The starting design is a 126-residue nanobody (VHH) whose predicted complex leaves it without a reliable position on its target, the biotin carboxyl carrier protein subunit of acetyl-CoA carboxylase from Bacillaceae.

Target sequence: MNYEAPISGNVWKVLVEDGDHVQIGDVLIIMESMKMEIPIEATAEGTIKKVIASETDFVQESDIVIEMKD

Starting nanobody: QVQLQESGGGLVMTGGSLRLSCAVSGRASNAPLIAWFRQAPGKEREFVSGMNTLYGTTYSADSVKDRFTISRDKTKNTVYLQMNSLKPEDTAVYYCAASNRLEYGGTFSESIFSYWGQGTQVTVSS

Predicted structure:
């Protein structure tokens, strides 16, 4: 399972690391777009395989920002 | 494993001051919300003071907001509660807690906090 950027914008905060275990509702990344903060929250319990996006990156809508372990 | 460890509690006279410390490690180090709660004997645990770490915004319960100050030293991964003008009714076990959720508003429900310390006793005598 992968998490994607819901809109084009900047990655403002990355709150998780590779190997972290997350629960439903945990904030993973906060994006900034058009002066709004847009959180990307976990929709399933799981373990992070790789955090792809870095703070200060600009990402486009649908870019993969986090990969989860199977 | 321990991700929040409180220290600095003790006995203090009415009108005195005390500073509590909370050492933060692991997953709690990146938590967007961190707060102090307290529980007096026979009472429910109540919110004392908290911080949104993303914006630096702080919140305090009305009963303490002019006397207690929450602060953070990010380089030491430590959160503090400076307690001034202490009163006997401030006697309680004080807990540090952290949440990976975002919450708006001036009051924090303990139910959104996933990481808790073991607590430190503060006793204010007359």

Every structure and binding outcome here is computed, and none is measured. Each mutant is made from, and compared with, the best design so far, called the incumbent.

The first mutant combines p.Arg101His and p.Leu102Met in the binder's CDR3, where neither original residue has assignable contacts. Predicted affinity after the pair stands about level with that of the incumbent, and neither is kept. The placement remains uncertain, and the substitutions could be individually neutral or could offset each other.

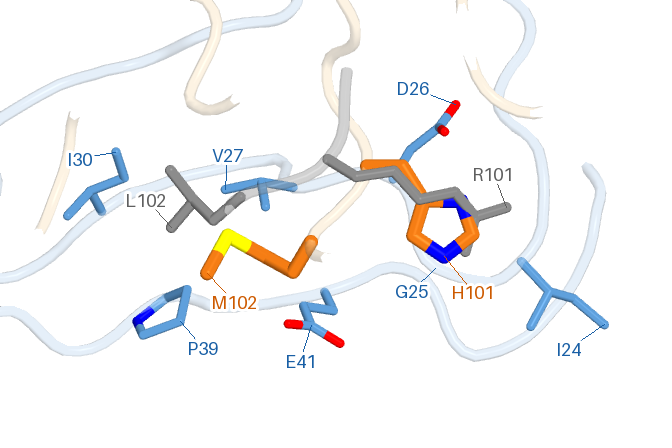
Close-up of p.Arg101His and p.Leu102Met, with old side chains in gray, new ones in orange, and target residues, including Ile24, Val27 and Pro39, in blue. Only one of the repeated predictions is pictured each time, with dashes for its possible hydrogen bonds; the text follows the consensus of the predictions, so the two can differ.

The substitution p.Arg101Gly removes the side chain of the same arginine, whose partners are unknown. Applied to this binder, it yields a looser predicted binder and is dropped. No dependable contacts emerge to explain this, though glycine may make the loop too flexible.

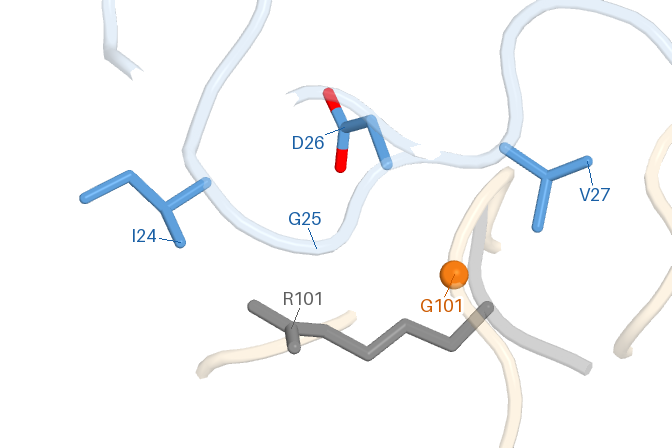
The p.Arg101Gly site with target Ile24, Gly25, Asp26 and Val27.

Further along CDR3, p.Gly105Ser adds a small polar side chain at a position with no defined contacts. Modelled binding under this substitution is roughly preserved, and the incumbent stays. The complex is still unsettled, so the result suggests only that serine is tolerated.

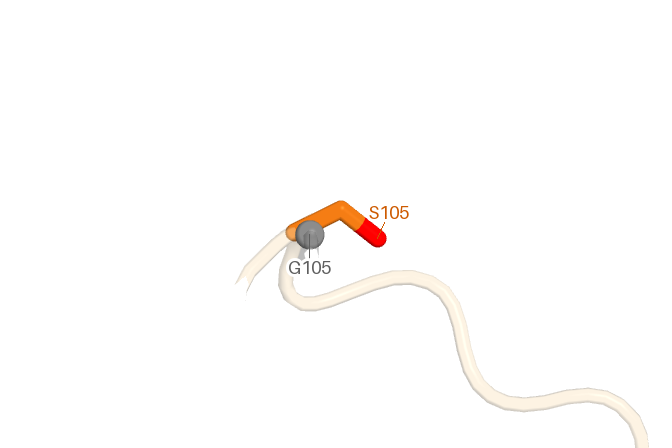
The p.Gly105Ser site, with the old binder laid onto the new pose and no target residue near enough to draw.

With p.Leu102His, a polar ring replaces a CDR3 leucine whose neighbours on the target are undetermined. Carrying it, the computed complex appears less stable than the incumbent, so leucine stays. The histidine cannot be placed reliably, but the loss may reflect a preference for a hydrophobic side chain.

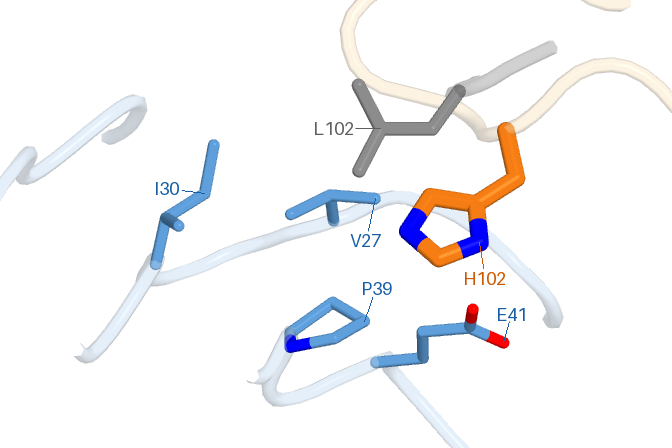
The p.Leu102His site with target Val27, Ile30, Pro39 and Glu41.

In CDR1, p.Pro32Ala replaces a proline that likewise has no assignable partner. Predicted affinity falls below that of the incumbent, and proline is retained. There is no trustworthy interface to interpret, although proline restricts the backbone and may help shape the loop.

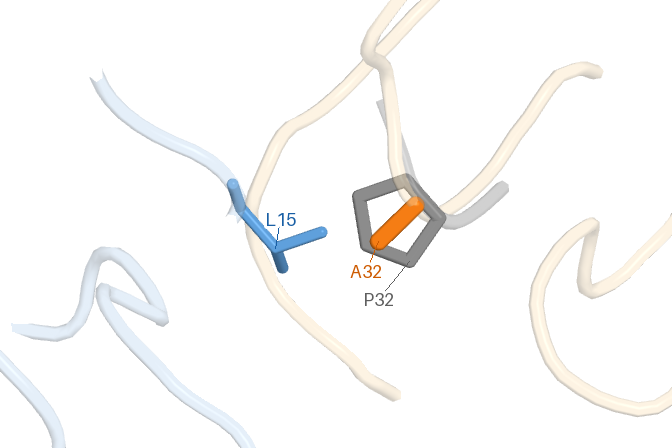
The p.Pro32Ala site with target Leu15.

In CDR2, p.Leu54Ile exchanges a leucine of unknown contacts for its isomer. This yields a tighter predicted binder, which becomes the incumbent. The nanobody now takes a well-defined position, with its Ile54 against target Trp12, Leu15 and Ile30. Isoleucine branches closer to the backbone, and that shape probably fits this hydrophobic patch better.

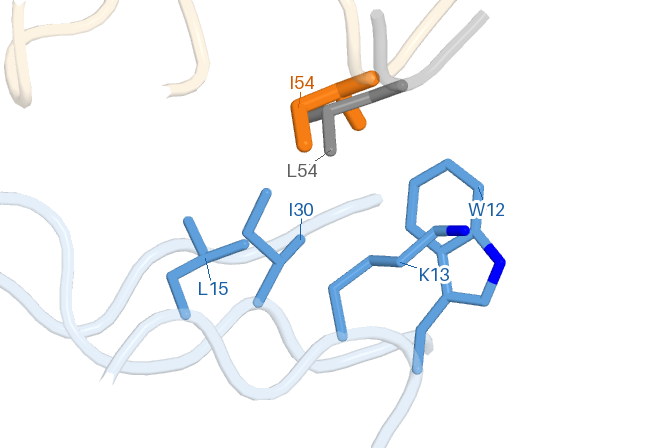
The p.Leu54Ile site with target Trp12, Lys13, Leu15 and Ile30.

The substitution p.Arg27His alters a CDR1 arginine that lies against target Asp20, forms salt bridges with Asp20 and Asp26, and hydrogen-bonds to the His21 backbone. Predicted binding is severely impaired, and arginine stays. The mutant no longer has a settled position. Histidine is shorter and mostly uncharged, so it probably cannot hold this acidic patch.

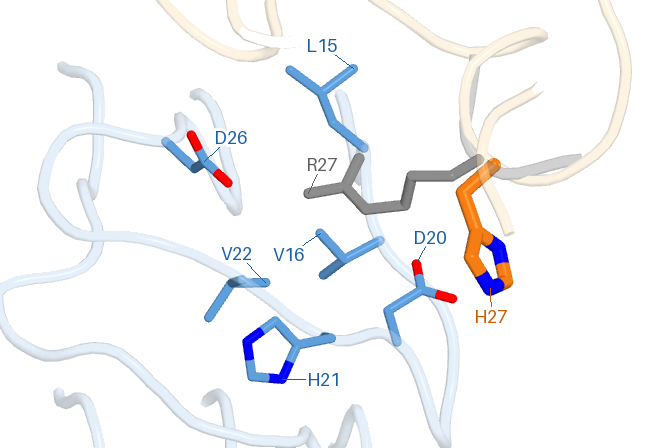
The p.Arg27His site with target residues including Asp20, His21 and Asp26.

In CDR3, p.Asn100Phe replaces an asparagine that rests on target Asp26 and shares a backbone-to-backbone hydrogen bond with Val27. The modelled complex appears far more stable than the incumbent, and the substitution is carried forward. Binder Phe100 keeps both contacts and also reaches target Leu15. Elsewhere, binder Ile54 trades target Leu15 for Lys13, binder Tyr55 gains a hydrogen bond to target Glu37, and binder Leu102 meets target Ile30. The ring plausibly fills space in a way that seats both CDR2 and CDR3 better.

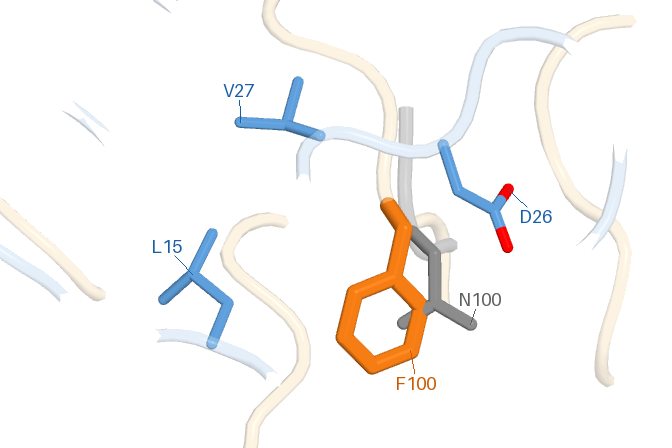
The p.Asn100Phe site with target Leu15, Asp26 and Val27.

The next mutant pairs p.Phe100Asn with p.Ser114Asp, both in CDR3. The phenylalanine contacts target Leu15, Asp26 and Val27, while the serine only grazes Gln23. Predicted affinity stands far below that of the incumbent, and both are discarded. The placement becomes uncertain again. Losing the ring probably costs much, but an earlier design was well seated with Asn100, so binder Asp114 may contribute by bringing negative charge toward an acidic surface.

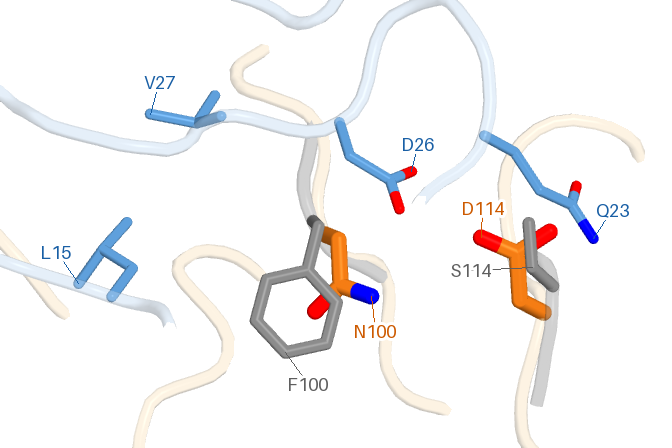
The p.Phe100Asn and p.Ser114Asp sites with target Leu15, Gln23, Asp26 and Val27.

The substitution p.Leu102Val shortens the CDR3 leucine that now sits against target Val27, Ile30 and Pro39. It yields a looser binder in the prediction and is not kept. Valine retains only the Val27 contact, which suggests that this position needs reach as well as hydrophobicity.

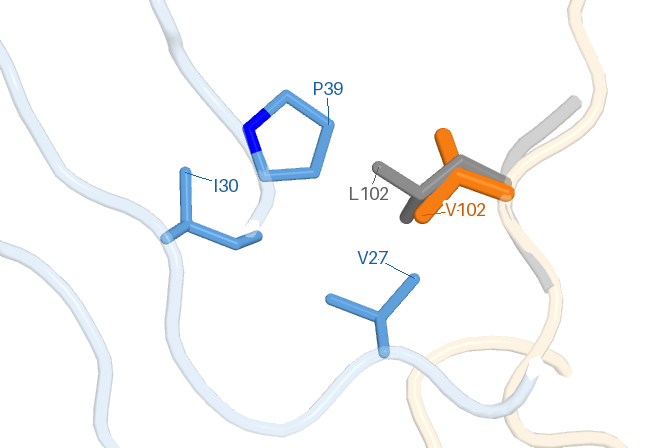
The p.Leu102Val site with target Val27, Ile30 and Pro39.

With p.Leu102Thr, a small hydroxyl-bearing residue replaces the same leucine over target Val27, Ile30 and Pro39. Computed binding is impaired, and leucine again stays. Threonine merely brushes target Val27 and Glu41, and is probably too short and polar to cover the patch.

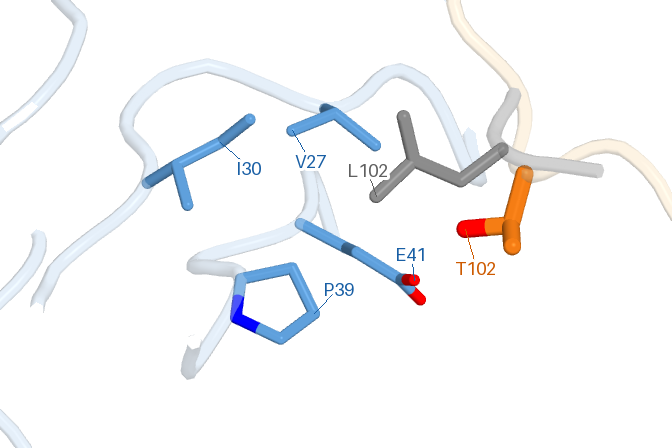
The p.Leu102Thr site with target Val27, Ile30, Pro39 and Glu41.

The substitution p.Phe100Leu puts an aliphatic side chain in place of the ring that touches target Leu15 and Asp26. Carrying it, the predicted complex appears far less stable, so the incumbent stands. Leucine keeps the Asp26 contact and the backbone bond to target Val27 but misses Leu15, and binder Ile54 loses target Lys13. Hydrophobicity alone seems insufficient without the ring's size or flat shape.

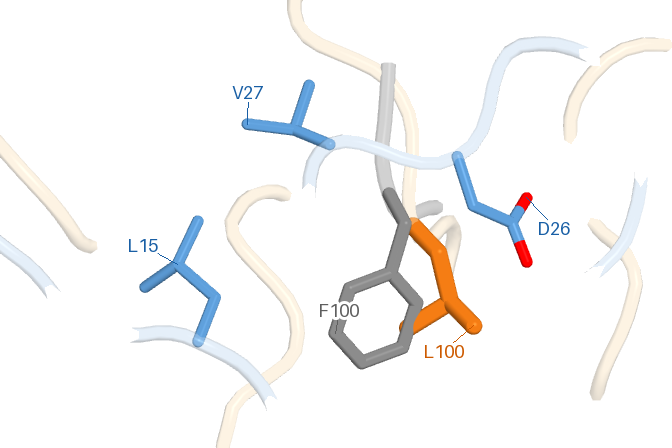
The p.Phe100Leu site with target Leu15, Asp26 and Val27.

In CDR1, p.Ser29Arg replaces a serine that makes no lasting contact with the target. Predicted affinity rises above that of the incumbent, and this mutant takes its place. Binder Arg29 forms a salt bridge with target Glu17, the long cationic side chain apparently reaching a carboxylate that serine leaves alone.

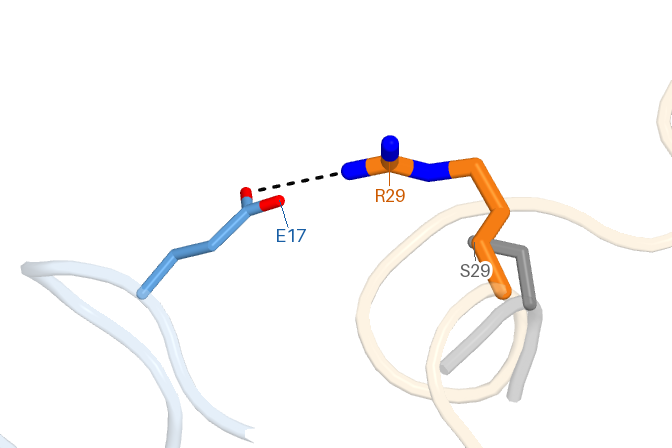
The p.Ser29Arg site with target Glu17.

Next door, p.Asn30Asp changes an asparagine that leans on target Leu15 and hydrogen-bonds to Glu17. It yields a far looser predicted binder and is rejected. Aspartate still touches Leu15 but puts a negative charge beside Glu17. Binder Arg29 loses its salt bridge, and binder Arg27 its bond to the target His21 backbone. Since the side chain hardly changes in size, repulsion and the loss of a hydrogen-bond donor are the likely causes.

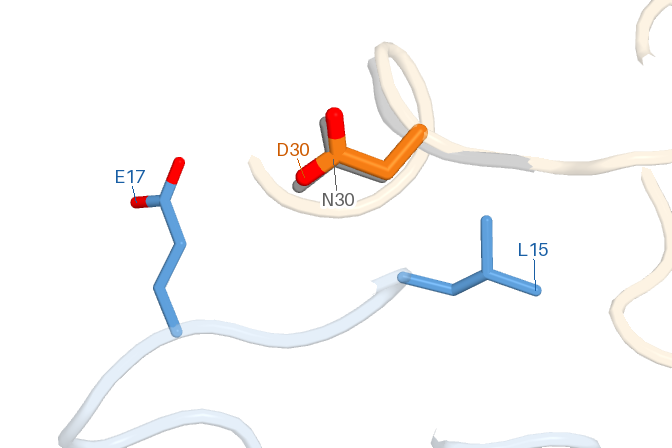
The p.Asn30Asp site with target Leu15 and Glu17.

Two CDR3 substitutions come together in p.Glu103Asn and p.Tyr115Ser. The glutamate has no persistent partner, and the tyrosine only skims target His21 and Asp26. Modelled binding is improved, and both are carried forward. Neither new residue holds a target contact, but binder Arg27 now lies against target Asp26, and target Leu15 regains binder Ile54 while losing Phe100. Removing a negative charge or trimming bulk could each help, and their effects cannot be separated. The shift also suggests that Phe100's value goes beyond touching Leu15.

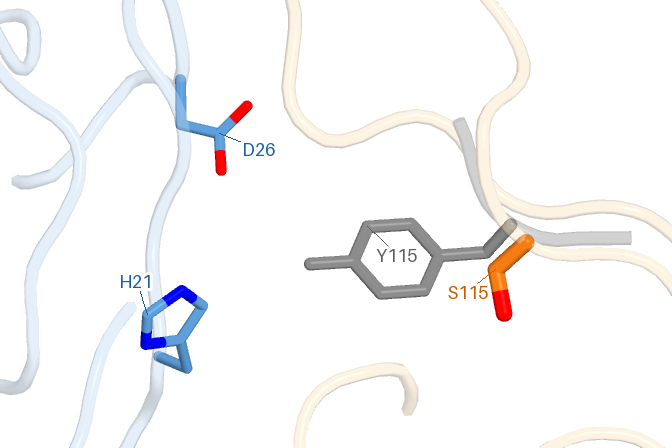
The p.Tyr115Ser site with target His21 and Asp26.

The substitution p.Ser115Val replaces the newly introduced serine, which has no regular partner on the target. The computed complex appears about as stable as the incumbent, and serine stays. Valine also makes no sustained contact, consistent with a position that accepts either small residue.

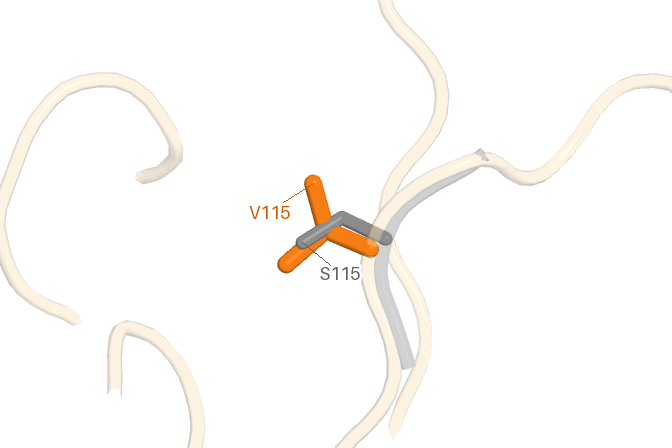
The p.Ser115Val site, with no target residue near enough to draw.

The best design overall carries p.Ser29Arg, p.Leu54Ile, p.Asn100Phe, p.Glu103Asn and p.Tyr115Ser. It is predicted to bind far better than the starting nanobody, through a confidently modelled interface.

Final nanobody: QVQLQESGGGLVMTGGSLRLSCAVSGRARNAPLIAWFRQAPGKEREFVSGMNTIYGTTYSADSVKDRFTISRDKTKNTVYLQMNSLKPEDTAVYYCAASFRLNYGGTFSESIFSSWGQGTQVTVSS

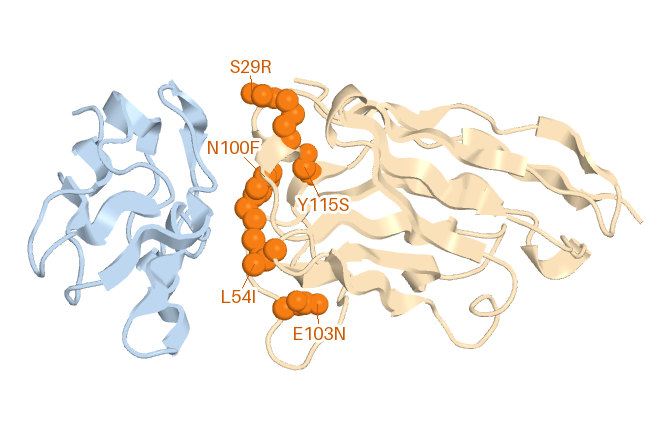
The whole final complex, with the target in pale blue, the binder in pale orange, and side chains that differ from the start as orange spheres.

The predictions favor a binder that offers positive charge and hydrogen-bond donors to the target's acidic residues. CDR1 does much of this: Arg27 pairs with target Asp26, contacts Asp20 and Val22, and bonds to the His21 backbone, while binder Arg29 and a neutral Asn30 both engage target Glu17.

They also favor closely fitted hydrophobic side chains. On the binder, that means isoleucine at 54 against target Trp12, Lys13, Leu15 and Ile30, phenylalanine at 100 over target Asp26 with its backbone bonded to Val27, and leucine at 102 on target Val27 and Pro39. Binder Pro32, resting on target Val27, and binder Arg101, bonded to the target Ile24 backbone, are worth keeping. Binder Tyr55 and Tyr104 hydrogen-bond to target Glu37 and Glu41 respectively, though no mutant tests them.

The changes to avoid, by these predictions, are negative charge near target Glu17, loss of binder Arg27 or the Phe100 ring, short or polar residues at binder position 102, and more flexible replacements at binder positions 32 and 101.